# Side-chain replacements in a minibinder against a DUF2620 domain-containing protein

The surface that the binder covers on its target, a DUF2620 domain-containing protein from the Terrabacteria group, has two parts. One is a glycine-rich loop that offers exposed backbone beside a tryptophan and a serine. The other is a largely nonpolar helical patch, floored with alanines and bordered by an arginine and a lysine.

Target sequence: MNETRSIRVVAAGVDAPTMARIAQDAGGGRVEAAALGDMQGARLVKKGQADYYIGTCWSGGGGALAAATAILGAKQVGIVGTPGMVVTEERVRTMVGEGRIAFGFAYEQTTTAIPLIIKEILAHRDAQEGRAGDR

Starting binder sequence: SDDDEDEEEFDRLLKKNGKKFRKKIKKMNKKQLKKLKKDFKEIAKYAKENGADLEEVFILFLMDKLHFA

Structure prediction before any mutation:
């Protein structure tokens, strides 16, 4: 059985290079992450050239979530946290399981949100590979 | 001019969807407001091209830019 390719994550918004590093570190060698402009990153995901998009919001900086919504559509976007709503593993798992591919959270939540998003993305892939391997 | 049509669309969206944002926007200087409208114009182009809900995109954009929850 061939090894699966790395999951490709694009990070956009304020402090995107740090976000990409956090995502790649959380992936344990299974995630490739890159910092890109918000519209550039969303377009790569729409084209299938990246798998997931993470964006900081409530930052004064960007529009990362608005760009993802404009390009990918609202059904593909999940707000996993806001300044008034803590990020939870259950919410992230639900949104990943629903097939959402772009995730937004408050800038202050990057160290909490990103590892949870990556964990649930990897668990989702593992569950799909388990079903496929079983036939 | 072309700028007039863009300002009319932004102002219409703000009037309909953004009453809580108007006070912060009115406090912006001319350079800040021009940049805000320019940034939204670019996102709005993609929203229209992709059939996204322009009003939803507008609200998300302002929530981020103006730091509203």
């Amino acid at each position: 059985m061939n090894e699966t390719r790395s999951i490709r994550v694009v990070a956009a918004g304020v402090d995107a290079p740090t976000m990409a590093r956090i995502a790649q570190d959380a992936g344990g060698g299974r995630v490739e992450a890159a910092a890109l402009g918000d519209m550039q990153g969303a377009r790569l995901v729409k084209k299938g050239q990246a798998d997931y998009y993470i964006g900081t919001c409530w930052s004064g900086g960007g529009g990362a979530l608005a760009a993802a919504t404009a390009i990918l559509g609202a059904k593909q976007v999940g707000i996993v946290g806001t300044p008034g709503m803590v990020v939870t593993e259950e919410r992230v798992r639900t949104m990943v399981g629903e097939g959402r591919i772009a995730f937004g959270f408050a800038y202050e939540q990057t160290t909490t949100a990103i590892p949870l998003i990556i964990k649930e993305i990897l668990a989702h892939r593992d569950a799909q590979e388990g079903r496929a391997g079983d036939r | 001019s072309d700028d007039d049509e863009d300002e009319e669309e932004f102002d219409r969206l703000l009037k309909k969807n953004g009453k809580k944002f108007r006070k912060k926007i009115k406090k912006m200087n001319k350079k800040q407001l021009k940049k805000l409208k320019k940034d939204f114009k670019e996102i709005a182009k993609y929203a229209k091209e992709n059939g996204a809900d322009l009003e939803e995109v507008f609200i998300l954009f302002l929530m981020d830019k103006l730091h509203f929850a």

The 69-residue minibinder lays its third helix across the helical patch, while its fourth helix runs from that patch to the loop. Each step makes one or more replacements in the template, the best design so far, and is judged against it. All structures and effects on binding described here are computed predictions, not measurements.

## Step 1: A47L

With A47L, in the third helix, the design is predicted to bind worse. Alanine and leucine both rest against target A70, so the added bulk finds no new partner. The two surfaces probably sit close enough here to suit a methyl group better, and the template keeps A47.

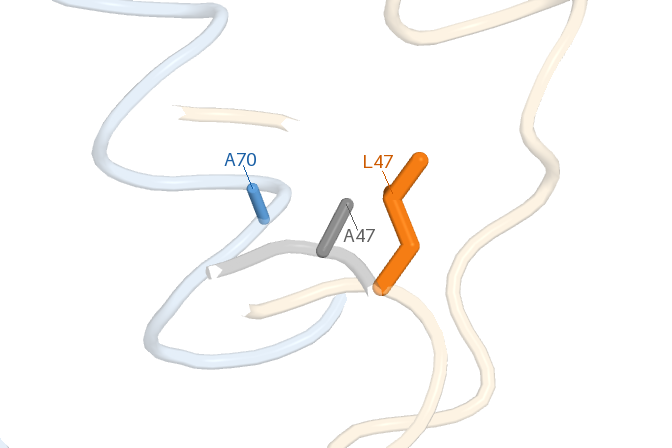
A47L beside target A70, with the old side chain in gray, the new one in orange and the target residue in blue. Each close-up shows one of several predicted models, with close polar atoms joined by dashes; the text goes by what most predictions agree on, which may be fewer bonds.

## Step 2: D64N

D64N, in the fourth helix, makes predicted affinity fall sharply. Binder D64 hydrogen-bonds to the backbone of target W58, S59, G60 and G63, and to the S59 side chain. The asparagine variant cannot be placed reliably on the target. Since the two residues are similar in size, the loop's backbone NH groups probably favor the charged carboxylate.

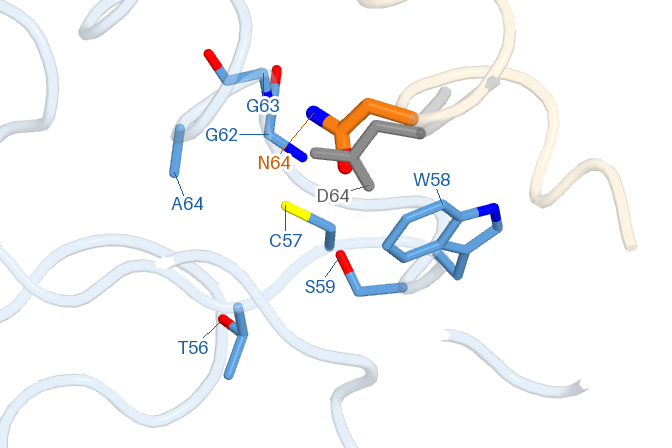
D64N laid onto the earlier design's pose, with target residues including W58, S59 and G63.

## Step 3: N50V

Computed binding goes down steeply with N50V, at the end of the third helix. The asparagine hydrogen-bonds to target K46 and the backbone of target A70. A valine side chain can do neither, which may explain the loss, although the variant's binding geometry is too uncertain to confirm it.

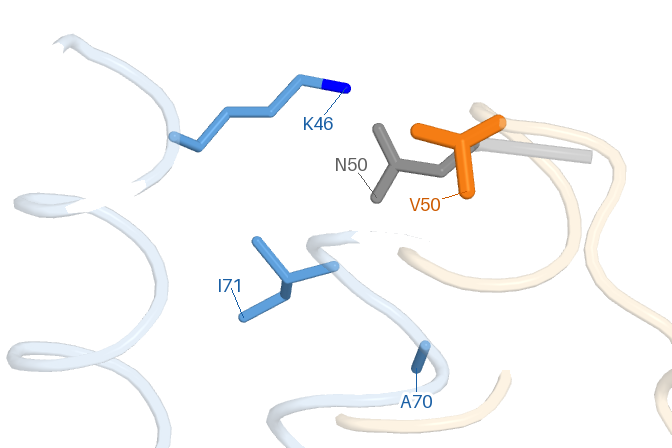
N50V with target K46, A70 and I71.

## Step 4: A52S

A52S, in the loop between the third and fourth helices, is predicted to bind better. Alanine simply touches target A70. Serine keeps that contact and adds hydrogen bonds to the backbone of target T69 and A70, while binder N50 gives up its own bond to A70. The hydroxyl plausibly caps free carbonyls at the end of the target helix. A52S enters the template.

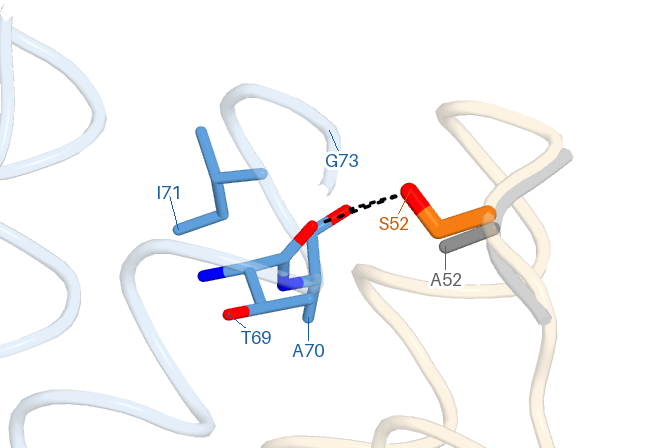
A52S with target T69, A70, I71 and G73.

## Step 5: D64M

The replacement D64M is predicted to bind far worse. No dependable arrangement of the complex emerges, but methionine plainly lacks the oxygen atoms with which aspartate engages the target loop. Nonpolar bulk appears to be a poor substitute for those hydrogen bonds.

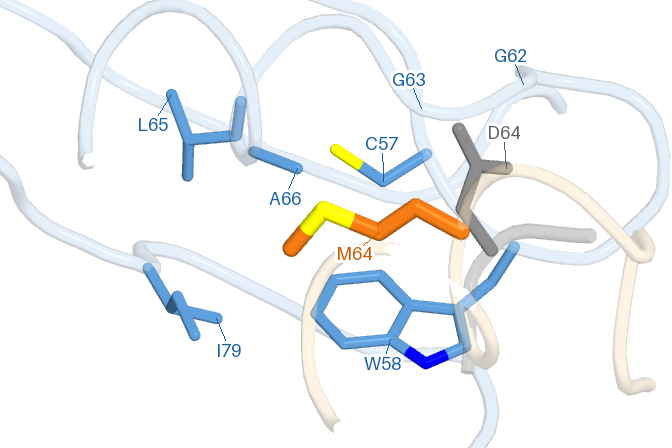
D64M among target residues including C57, W58, G63 and L65.

## Step 6: I43L

Predicted affinity falls with I43L, in the third helix. Isoleucine lies against target M39 and A66, and leucine keeps both while also reaching A67. The contacts alone do not explain the decline. Isoleucine's branching may simply fit this surface better, and it stays in the template.

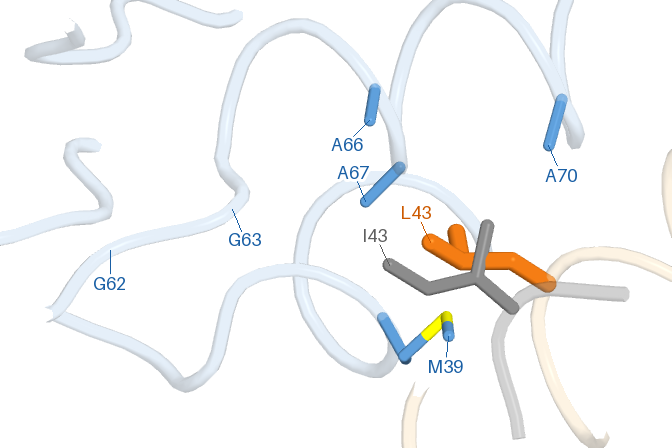
I43L near target M39, A66 and A67.

## Step 7: L60K and D64K

Together, L60K and D64K send computed binding far down. In the template, binder L60 covers target A66 and T69 while binder D64 holds the loop, but the variant has no trustworthy placement. Burying a charge at position 60 and reversing one at position 64 could each be costly, and this step cannot separate them.

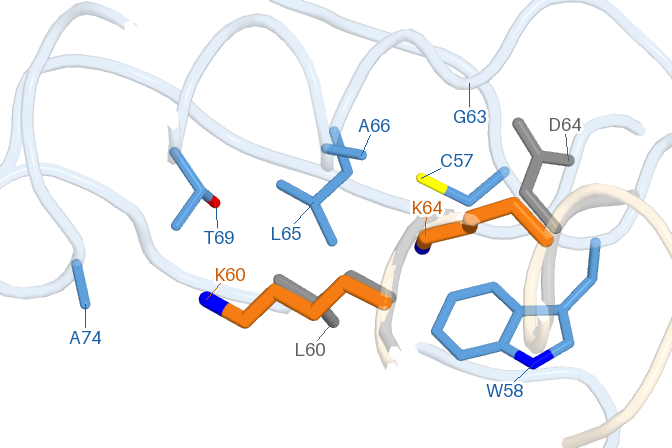
L60K and D64K laid onto the earlier design's pose, near target W58, G63, A66 and T69.

## Step 8: K65H

K65H, at the end of the fourth helix, is predicted to bind worse. Lysine touches target G61 and hydrogen-bonds to its backbone, whereas histidine makes no lasting contact. Neighboring binder D64 also loses its hydrogen bonds to target S59 and G60, which suggests that the lysine helps seat the aspartate.

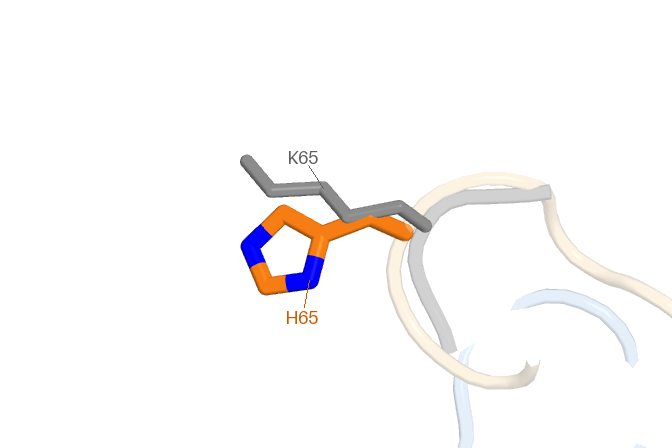
K65H, with the old binder laid onto the new pose and no target residue near enough to draw.

## Step 9: E56D

Predicted affinity is essentially unchanged by E56D, in the fourth helix. Both acidic side chains only graze target A74, so shortening this one probably has little to disturb. The template retains E56.

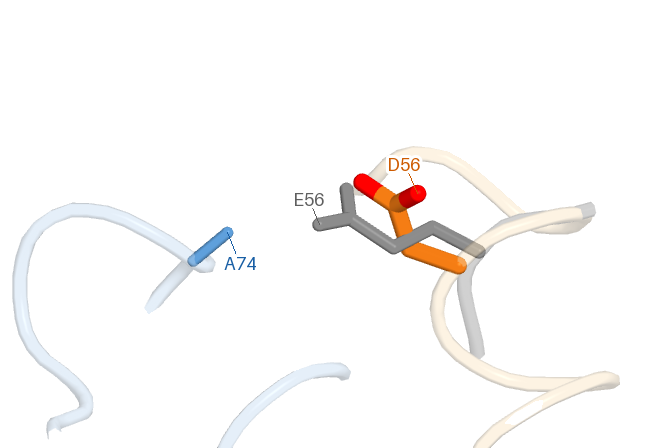
E56D beside target A74.

## Step 10: E42Y

With E42Y, in the third helix, computed binding goes down. Glutamate rests against target M39, but the larger tyrosine merely brushes it, and binder D64 loses its hydrogen bond to the backbone of target W58. The ring may fit awkwardly enough to shift the binder.

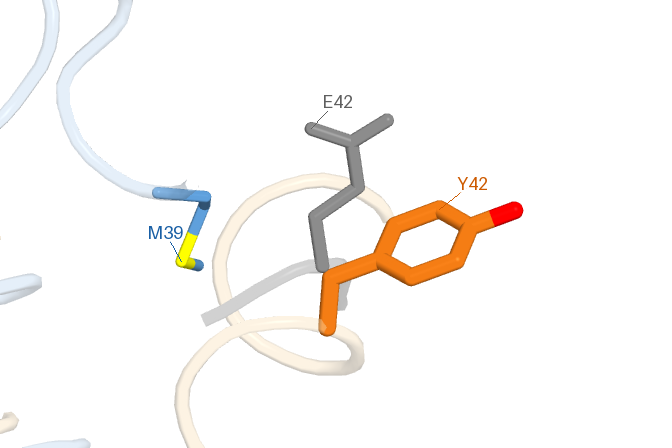
E42Y beside target M39.

## Step 11: M28L

M28L leaves computed binding about where it was. The position lies in a binder loop, and neither methionine nor leucine keeps any contact with the target, which is consistent with a neutral result. The replacement is not carried forward.

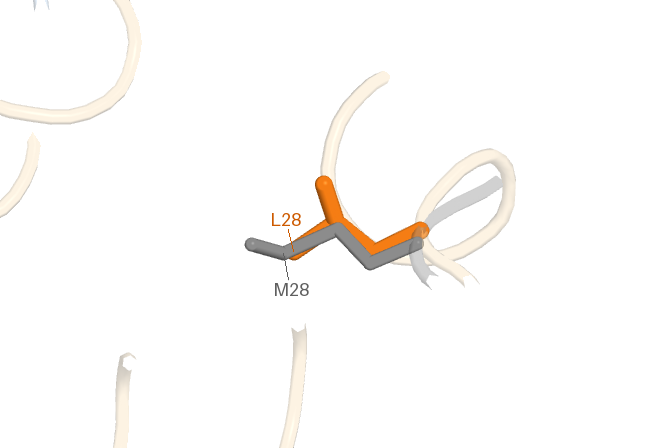
M28L, with no target residue close enough to be shown.

## Step 12: I43E

The I43E variant is predicted to bind much worse. Isoleucine's contacts with target M39 and A66 are nonpolar, and with glutamate the binder's position becomes uncertain. A likely reason is that the carboxylate would have to shed water to enter a site that offers little in return.

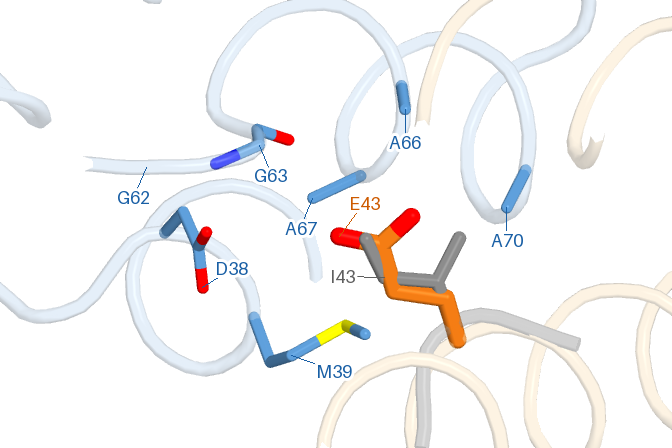
I43E among target residues including D38, M39 and A66.

## Step 13: S52D

Predicted affinity falls a long way with S52D. Serine hydrogen-bonds to the backbone of target T69 and A70, while the aspartate variant yields no reliable complex. If serine donates to carbonyl oxygens there, the result makes sense: aspartate is larger, has no hydrogen to donate and would repel them.

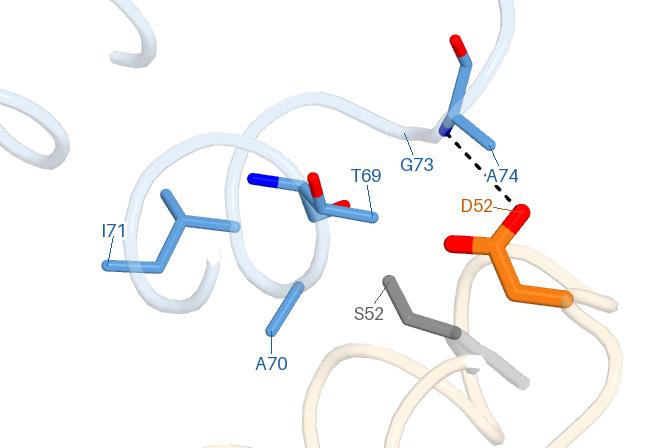
S52D with target T69, A70, I71, G73 and A74.

## Step 14: Y46E

With Y46E, in the third helix, predicted affinity rises. Tyrosine lies against target M39, R43 and I71 and hydrogen-bonds to R43. Glutamate still touches M39 and I71 but forms a salt bridge with the arginine. Charge pairing at this edge of the patch seems to be worth more than the ring, and Y46E joins A52S in the template.

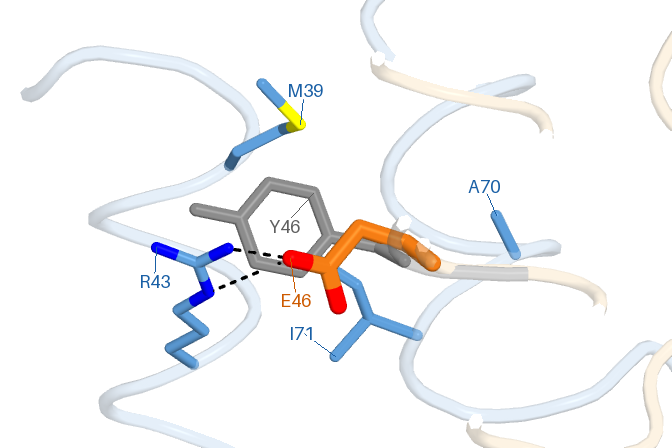
Y46E with target M39, R43, A70 and I71.

## Step 15: D64E

D64E is predicted to bind worse. Glutamate keeps contact with target G63 but loses aspartate's hydrogen bonds to the loop and brings its charge close to the negative target D38. Binder I43 gains contact with target M39, evidently without making up the difference. The correct charge seems insufficient when the side chain is a methylene too long.

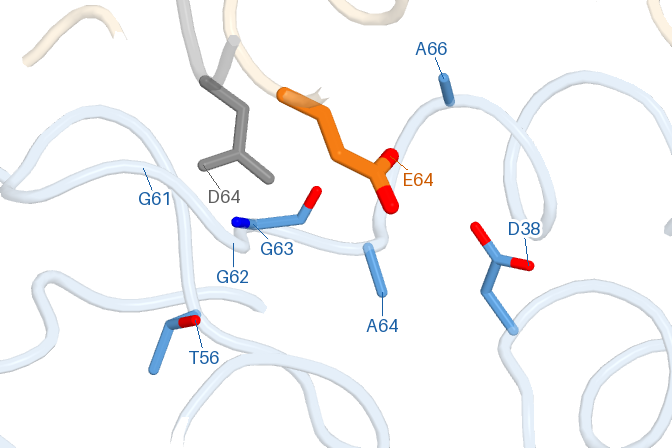
D64E near target D38, G61, G62 and G63.

## Step 16: D64M

When D64M is made in the template that now carries Y46E, computed binding goes down sharply. Methionine settles against target C57, W58 and L65, but aspartate's hydrogen bonds to target S59, G60, G61 and G63 are gone. This supports the inference that nonpolar packing cannot replace the polar network, and D64 stays.

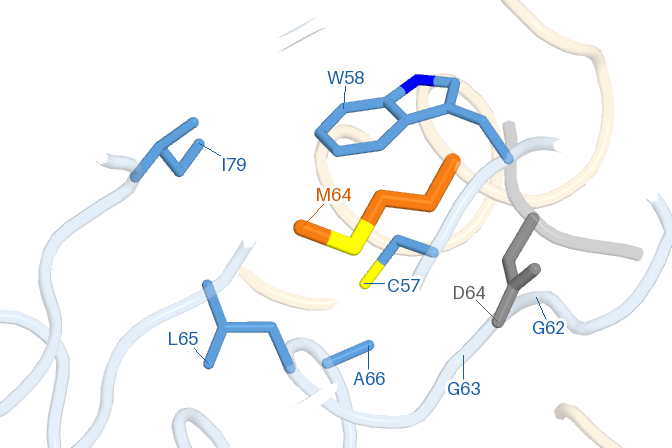
D64M with target residues including C57, W58, L65 and I79.

## Step 17: E42P and M63K

The pair E42P and M63K is predicted to bind better. In this template binder E42 only skims target M39, whereas proline packs against it. In the fourth helix, lysine lies against target W58 as methionine did. Closer packing by proline could help, as could a positive charge near the aromatic ring, but neither replacement is tested alone. Both enter the template.

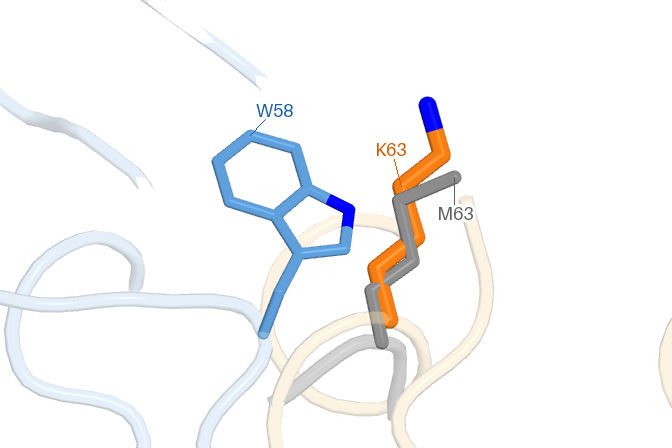
M63K beside target W58.

## Step 18: H67F

Computed binding goes up with H67F, in the binder's C-terminal tail. Histidine touches target W58 and S59 and hydrogen-bonds to the W58 backbone, while phenylalanine makes only glancing contact with them. Binder F68 trades its backbone hydrogen bond to W58 for packing against target S59 and G60, and binder D64 loses a hydrogen bond to the G60 backbone. The gain may come from a resettled tail, though these mixed changes do not clearly explain it. H67F is kept.

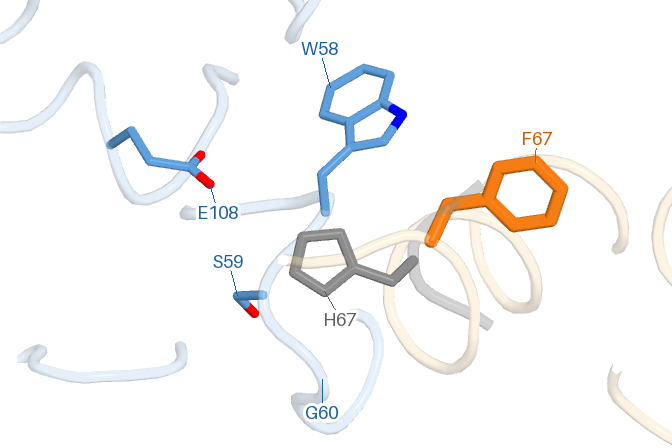
H67F with target W58, S59, G60 and E108.

## The design with A52S, Y46E, E42P, M63K and H67F

The best design overall carries these five replacements. It is predicted to bind far better than the starting binder, and its interface is modelled with confidence.

Final binder sequence: SDDDEDEEEFDRLLKKNGKKFRKKIKKMNKKQLKKLKKDFKPIAKEAKENGSDLEEVFILFLKDKLFFA

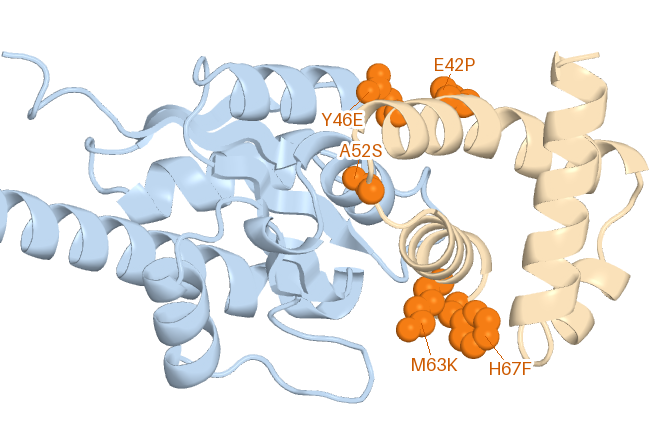
The whole final complex, with the target in pale blue, the binder in pale orange and the side chains that differ from the start as orange spheres.

## What this target wants from a binder

At the glycine-rich loop, the predictions favor aspartate at binder position 64, apparently for both its charge and its short reach. Binder K65 sits alongside it against target G61 and G62, while binder K63 and F68 cover target W58, S59 and G60. Phenylalanine is preferred to histidine at position 67, perhaps indirectly.

On the helical patch, they favor a close-fitting nonpolar center, with binder I43, A47, V57 and L60 over target L65, A66, T69 and A70. Around it they favor matched polar partners: binder E46 for target R43, binder N50 for target K46, and the small hydroxyl of binder S52 for the backbone of target T69 and A70. Binder P42 meets target M39, but is supported only in combination with K63.

The predictions argue against a neutral or longer side chain at binder position 64, and against lysines at 60 and 64 together. They also disfavor an acid at 43 or 52, valine at 50, histidine at 65, tyrosine at 42 and leucine at 43 or 47. On this surface, matching shape and polar groups appears to count for more than adding bulk.